An arginine projecting from a helix marked the site on the target, an Arm DNA-binding domain-containing protein from Alistipes. The binder was a 125-residue nanobody, numbered here sequentially rather than by an antibody scheme. All structures and binding outcomes were computed, not measured.

Target: MKRTTFSLLFYIRRNKLNKSGEAPVFMRITINGERADASVKRSIVPRLWNTTKGKAVENSKIGKDLNLYLDAISANLLRLQRDMELDGVVVSAHAILDRYLCKNHPERHTIIIQGA

Starting nanobody: EVQLVESGGGLVQPGGSLRLSCAASGVTFSNYEIGWFRQAPGKGREFVATHTSSGGGGRTNYADSVKGRFTISRDNAGNSVYLQMNSLRAEDTAVYYCLFDSLDRGPIIRGEIYWGQGTQVTVSS

Folding the sequences together gives this model.
């Protein structure tokens, strides 16, 4: 039996408020002690963020919608990890993040073996 | 501790049937995917079938090459998933692996993927 795991944390950067007073939301992927961080391309006012739970408070539509978006990211990352294992690709935090970012930036060219 | 045990493989003639079982322990069957992948000699692993159990009910998905011949099912009371393989062909010869993946959505989200050791299926006349 083979077992692979990742850990994922969502957090906000309170020192980077935009002009509307919102902090950007980031994710941290950890696999085998290696970390990689990226923006999730969303922001939220800090009073709507629950740091202890790593998600938005759900007493508003804004918080509920953000949490649905974050849930979709976590499911996407699990699927990407599975696909990398099926392709025989070494799974690391930076490798899974690179695949995630390429999927969300269609104008960027990926260095993937074509026809593989 | 999570454990996956595959069984039901063997030698069968073309047109025959086999039923694979994957017994899982140490898991609860909620909000995760369970399925079958296979690996023929000299090839990579390929998708065969999955059963997803998440909010809104279970869904199945099959590779085009097995649709209509293979059926994935799940024991609701137990921690087992099954693959019924009918009308077997030589190209179905492979090691079949059970896969289990899950997300635990706490303050730190944990994604987990488990692979079984595999069970050999050989279709030969």
């Amino acid at each position: 039996m083979k077992r692979t795991t990742f850990s994922l944390l969502f957090y906000i950067r309170r020192n980077k408020l935009n002009k509307s007073g919102e902090a950007p939301v980031f994710m941290r992927i950890t696999i085998n002690g290696e970390r990689a961080d990226a923006s999730v391309k969303r922001s939220i006012v800090p009073r709507l963020w629950n740091t202890t739970k790593g998600k938005a408070v759900e007493n508003s539509k804004i918080g509920k919608d953000l949490n649905l978006y974050l849930d979709a990211i976590s499911a996407n990352l699990l699927r990407l990890q599975r696909d990398m294992e099926l392709d025989g690709v070494v799974v690391s935090a930076h490798a899974i993040l690179d695949r995630y970012l390429c999927k969300n930036h269609p104008e960027r060219h990926t260095i993937i073996i074509q026809g593989a | 501790e999570v454990q996956l045990v595959e069984s039901g493989g063997g030698l069968v003639q073309p047109g025959g049937s086999l039923r694979l079982s994957c017994a899982a322990s140490g898991v609860t069957f909620s909000n995760y995917e369970i399925g079958w992948f296979r690996q023929a000699p000299g090839k990579g692993r390929e998708f065969v079938a999955t059963h997803t159990s998440s909010g809104g009910g279970g869904r199945t998905n099959y590779a085009d090459s097995v649709k209509g011949r293979f059926t994935i099912s799940r024991d609701n009371a137990g921690n087992s998933v099954y693959l019924q393989m009918n009308s077997l062909r030589a190209e179905d010869t492979a090691v079949y692996y059970c896969l289990f993946d899950s997300l635990d959505r706490g303050p730190i989200i944990r994604g987990e993927i488990y692979w079984g050791q595999g069970t050999q299926v050989t279709v030969s006349s």

That arginine, target R82, formed salt bridges with binder E33 in CDR1 and D101 in CDR3. Beside the helix, binder I109, G111, I113 and W115 made backbone hydrogen bonds with a target strand at L8, F6, T4 and K2, respectively.

## Round 1: G111R and E112R

In CDR3, G111 touched only the backbone of target F6, while E112 salt-bridged target R3 and lay against T5. Should the binder carry both changes, its affinity was predicted to rise sharply.

R111 kept the backbone bond, packed against target F6 and L78, and hydrogen-bonded to Q81 and the L78 backbone. R112 only grazed the strand. Bridging strand and helix probably outweighed the lost salt bridge and the like charge of target R82 nearby. This variant became the parent.

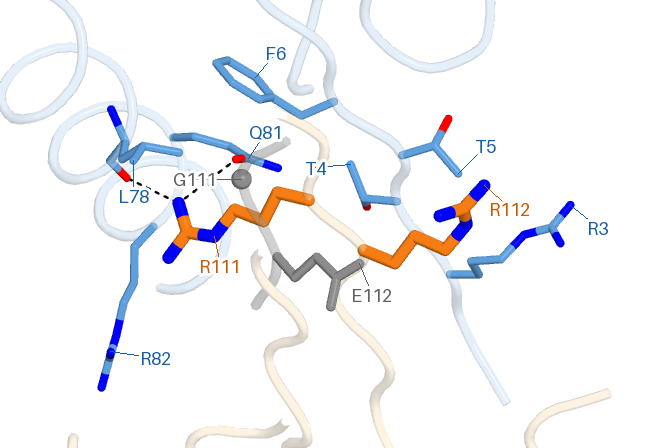
G111R and E112R, with old side chains gray and new ones orange, beside target R3, F6, L78 and Q81 in blue. Here and below, any dashes link polar atoms that lie close in one sampled model; the text goes by what most predictions agree on, which may be fewer bonds.

## Round 2: P107L and R111W

P107 in CDR3 rested on target T52 and K53, and R111 linked strand to helix. In the double variant, predicted binding was far weaker than in the parent. No reliable pose emerged, though tryptophan plausibly could not reproduce arginine's hydrogen bonds.

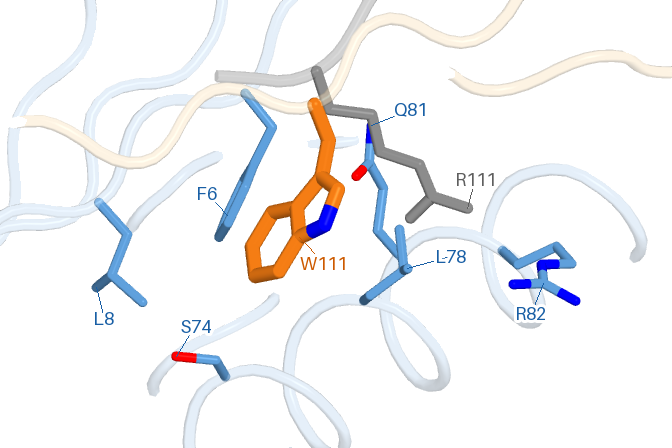
R111W beside target F6, L78, Q81 and R82.

## Round 3: I108V and R111W

I108 in CDR3 touched target L9, and R111 lay against F6 and L78. If both changes were made, binding was expected to be much poorer. The complex could not be modelled confidently, but suspicion fell on the bulky tryptophan shared with round 2.

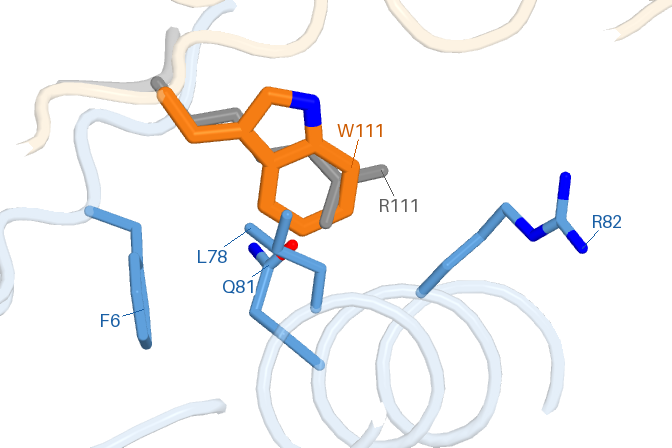
R111W with target F6, L78, Q81 and R82.

## Round 4: D101E and P107V

In the parent, D101 only brushed target R82, and P107 met T52 and K53. Together, the changes appeared to have little effect on predicted binding. E101 found no lasting partner, while V107 kept proline's contacts, suggesting that another small nonpolar residue could serve there. The parent was retained.

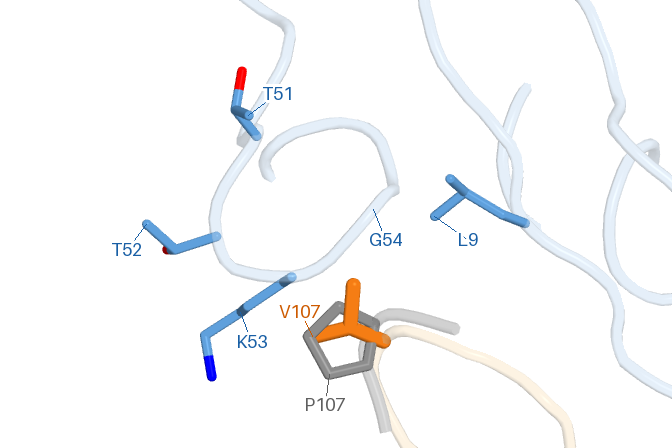
P107V near target L9, T52 and K53.

## Round 5: P107R and R111L

P107 contacted target T52 and K53, while R111 hydrogen-bonded to Q81 and the L78 backbone. Should the binder carry this pair, its computed affinity would fall steeply. R107 added contact with target L9. L111 still packed against F6 and L78 but lost both hydrogen bonds to the helix, the likelier cause.

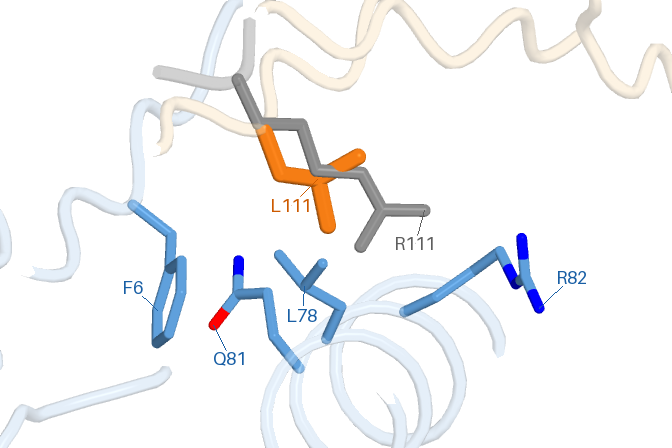
R111L among target F6, L78, Q81 and R82.

## Round 6: R105Y and R111Y

R105 in CDR3 skimmed target S74 and L78, while R111 engaged F6, L78 and Q81. With both tyrosines, modelled binding was much weaker than in the parent. The pose was uncertain, but a rigid ring may have fitted poorly where flexible R111 had been.

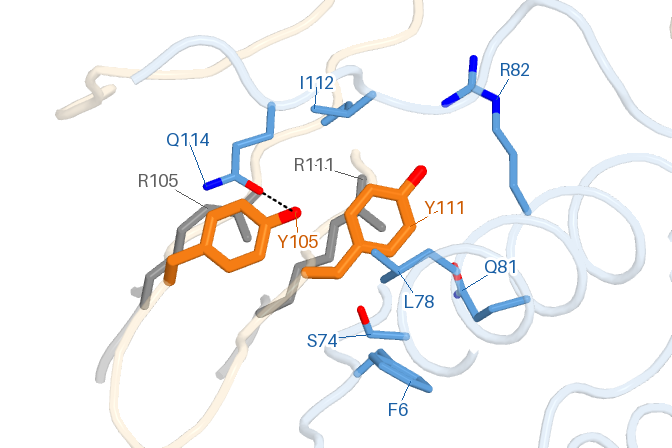
R105Y and R111Y near target F6, S74, L78 and Q81.

## Round 7: P107H and I113P

P107 sat against target T52 and K53, and I113 in CDR3 paired with the T4 backbone and touched E85. If both were replaced, binding was predicted to be far poorer. No dependable structure resulted. Proline lacks an amide hydrogen and restricts the backbone, so I113P may have broken the strand pairing.

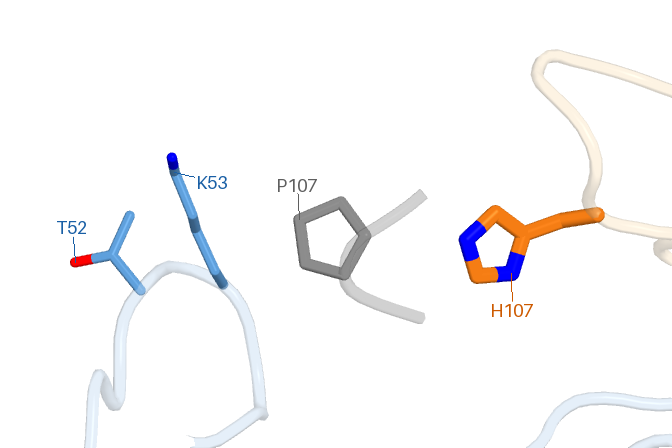
P107H, laid onto the earlier design's pose, beside target T52 and K53.

## Round 8: R105Y and R111G

R105 lay at the fringe of target S74 and L78, whereas R111 reached from F6 to Q81. These changes appeared to impair predicted binding severely. The binder could not be placed with confidence, but the loss fitted the idea that the R111 side chain drove the gain in round 1.

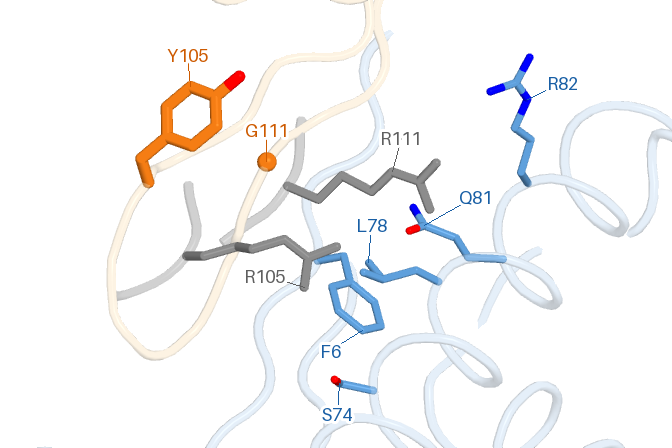
R105Y and R111G, laid onto the earlier design's pose, with target F6, S74, L78 and Q81.

## Round 9: G58S and P107V

G58 in CDR2 had no stable target contact, and P107 touched target T52 and K53. Should the binder carry both changes, its affinity was expected to rise.

S58 also lacked a steady partner, V107 kept proline's contacts, and binder I113 gained packing against target Q81. Valine had brought no gain alongside D101E, and the contacts did not settle which change helped here. Both passed into the new parent.

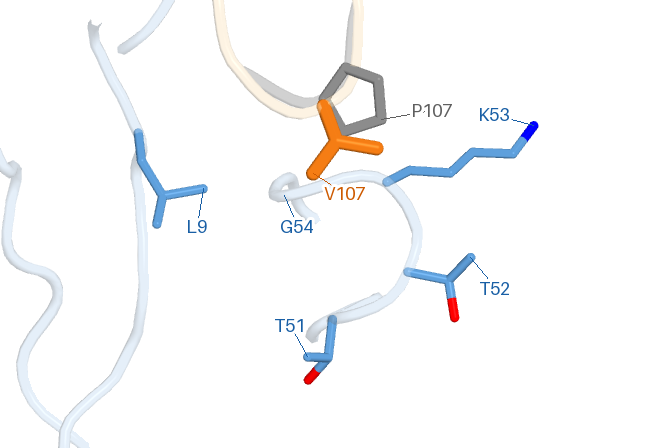
P107V beside target L9, T52 and K53.

## Round 10: R105Y and Y114S

R105 grazed target S74 and L78, while Y114 in CDR3 packed against M1 and R3. In this variant, predicted binding was about as strong as in the parent, which was kept. Both new residues made only glancing contact. Neither old side chain seemed essential, which pointed to position 111 for the losses in rounds 6 and 8.

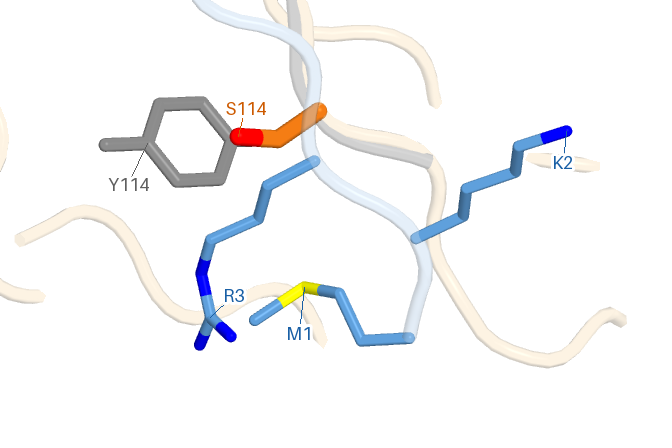
Y114S next to target M1, K2 and R3.

## Round 11: F29Y and I113D

F29 in CDR1 had no steady partner, while I113 leaned on target Q81 and E85. If both changes were made, binding was expected to be far poorer. There was no trustworthy pose, but aspartate would have traded nonpolar packing for a negative charge near target E85, a plausible source of repulsion.

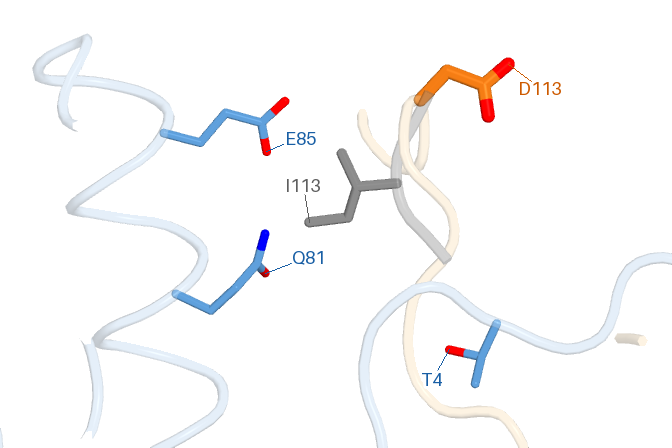
I113D with target T4, Q81 and E85.

## Round 12: V107R and R111L

V107 touched target T52 and K53, and R111 hydrogen-bonded to the helix. The pair appeared to weaken computed binding greatly. R107 again reached target L9, and L111 packed against F6, L78, Q81 and R82. As in round 5, packing seemed a poor substitute for hydrogen bonds, although R111L was never separated from arginine at 107.

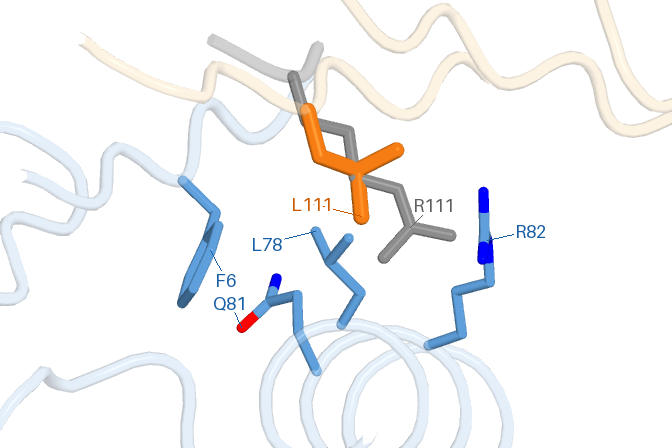
R111L beside target F6, L78, Q81 and R82.

## Round 13: I109M and R111N

I109 in CDR3 paired with and packed against target L8, while R111 bonded to Q81 and the L78 backbone. Should the binder carry both changes, its predicted affinity would drop sharply.

M109 added contacts with target F6, S74 and L78. N111 kept a hydrogen bond to Q81 but lost the one to L78, suggesting that polarity without arginine's reach was insufficient.

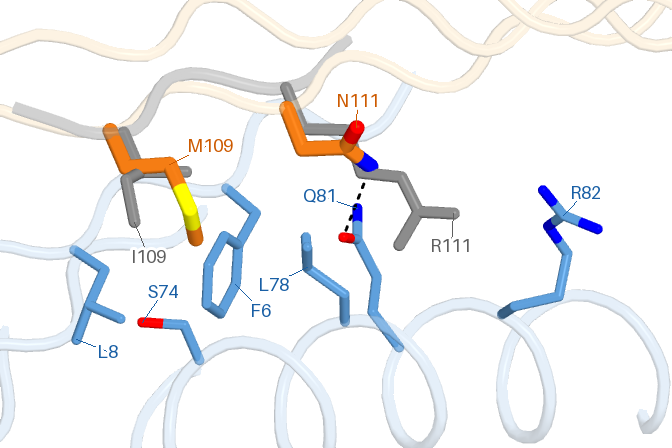
I109M and R111N among target F6, L8, S74, L78 and Q81.

## Round 14: I113L and Y114R

I113 lay against target Q81 and E85, and Y114 against M1 and R3. In the double variant, modelled binding was weaker than in the parent. L113 preserved isoleucine's contacts. R114 gained a hydrogen bond to the target T4 backbone but left M1 and brought positive charge near R3, so repulsion probably contributed.

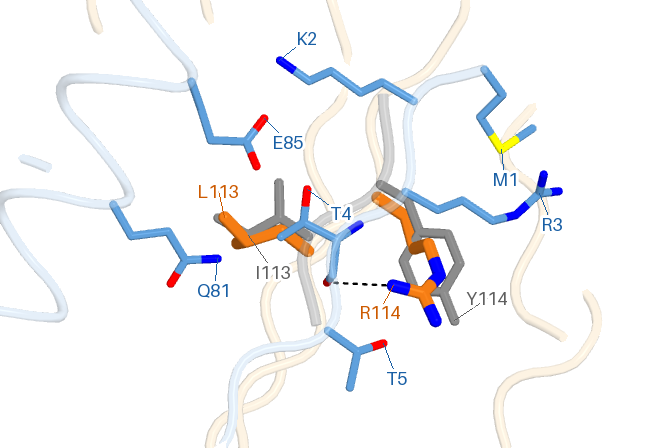
I113L and Y114R with target M1, R3, T4, Q81 and E85.

## Round 15: S53Y and R112E

S53 in CDR2 made no lasting contact, and R112 rested on target T5. If both changes were made, binding was predicted to be better.

The restored E112 kept the T5 contact and recovered its salt bridge with target R3, to which binder Y114 also hydrogen-bonded. Y53 found no steady partner, so charge pairing was the likelier explanation, though it was not isolated. This variant became the parent.

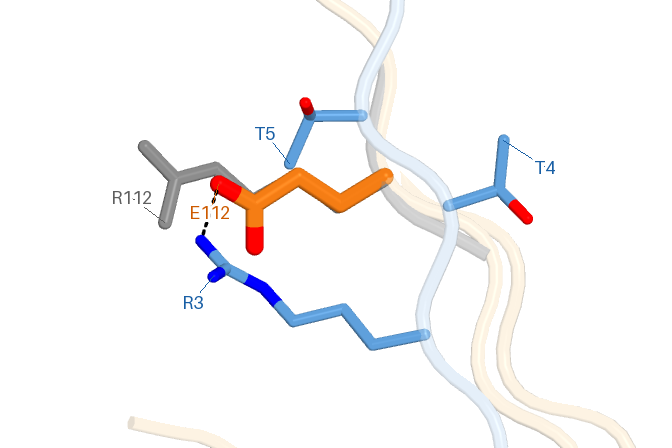
R112E alongside target R3, T4 and T5.

## Round 16: D101K and R111Y

D101 now salt-bridged target R82, while R111 still held F6, L78 and Q81. The two changes appeared to impair predicted binding heavily. No convincing pose was found. Lysine may have repelled target R82, and tyrosine at 111 had already accompanied a large loss.

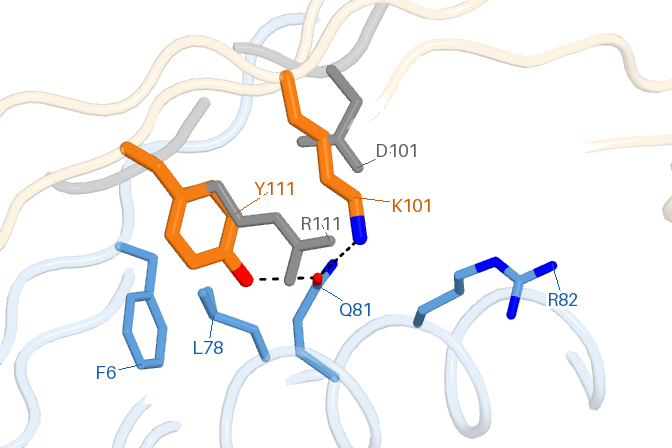
D101K and R111Y near target F6, L78, Q81 and R82.

## Round 17: D101Y and L103H

D101 paired with target R82, and L103 in CDR3 packed against L78. Should the binder carry both changes, its affinity was expected to fall a long way. The geometry remained uncertain, but losing the acid, making a hydrophobic contact more polar, or both could have been responsible.

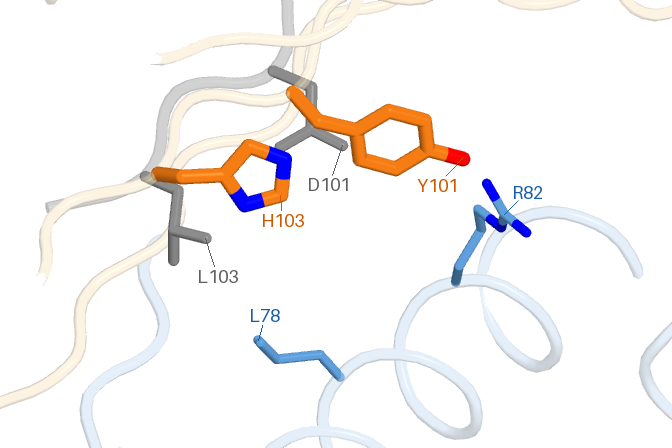
D101Y and L103H beside target L78 and R82.

## Round 18: E33A and I109N

E33 salt-bridged target R82, and I109 met L8 through both backbone and side chain. In this variant, computed binding was far weaker than in the parent. Without a reliable pose, the probable costs of a lost salt bridge and lost nonpolar packing could not be told apart.

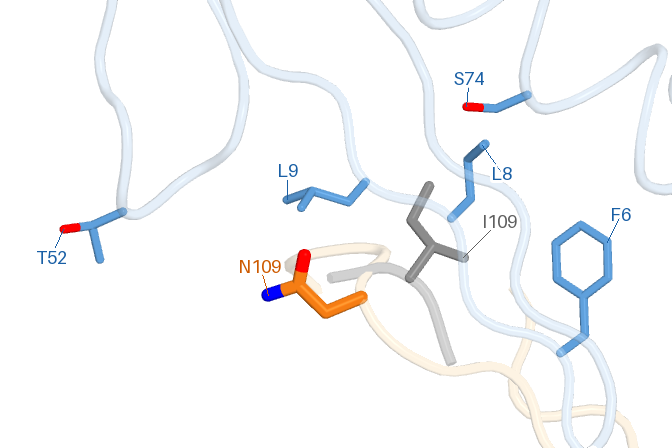
I109N near target F6, L8 and S74.

## What the predictions favored

The best design came from round 15 and was predicted to bind far better than the start. It carried S53Y, G58S, P107V and G111R.

Its sequence: EVQLVESGGGLVQPGGSLRLSCAASGVTFSNYEIGWFRQAPGKGREFVATHTYSGGGSRTNYADSVKGRFTISRDNAGNSVYLQMNSLRAEDTAVYYCLFDSLDRGVIIRREIYWGQGTQVTVSS

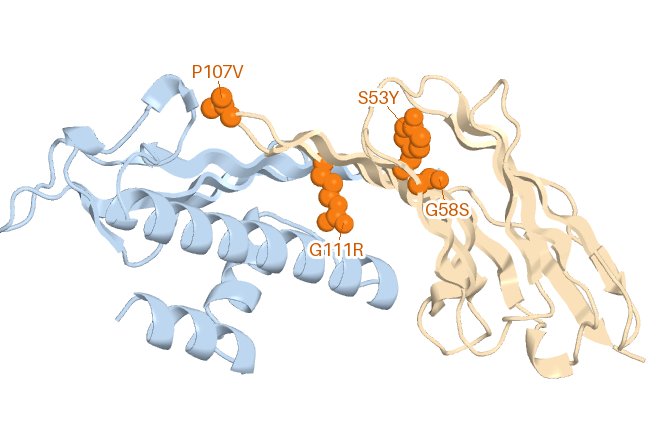
The whole final complex, with the target pale blue, the binder pale orange and side chains that differ from the start as orange spheres.

The predictions favored a binder that paired with the target strand through the backbones of positions 109, 111, 113 and 115 while also gripping the helix. Arginine at 111 seemed central, being long enough to pack against target F6 and hydrogen-bond to both Q81 and the L78 backbone. Every variant that replaced it fared far worse, though each carried a second change.

Around it, the favored design had acids at 33 and 101 facing target R82, and at 112 facing R3. Nonpolar residues at 103, 109 and 113 met target L78, L8 and the Q81 and E85 pair, respectively, while framework F37, R45 and W115 covered target L86. Valine or proline suited 107, and 105 and 114 tolerated some change. The models argued against positive charge at binder 101, 112 or 114, proline or aspartate at 113, and aromatic or shorter side chains at 111.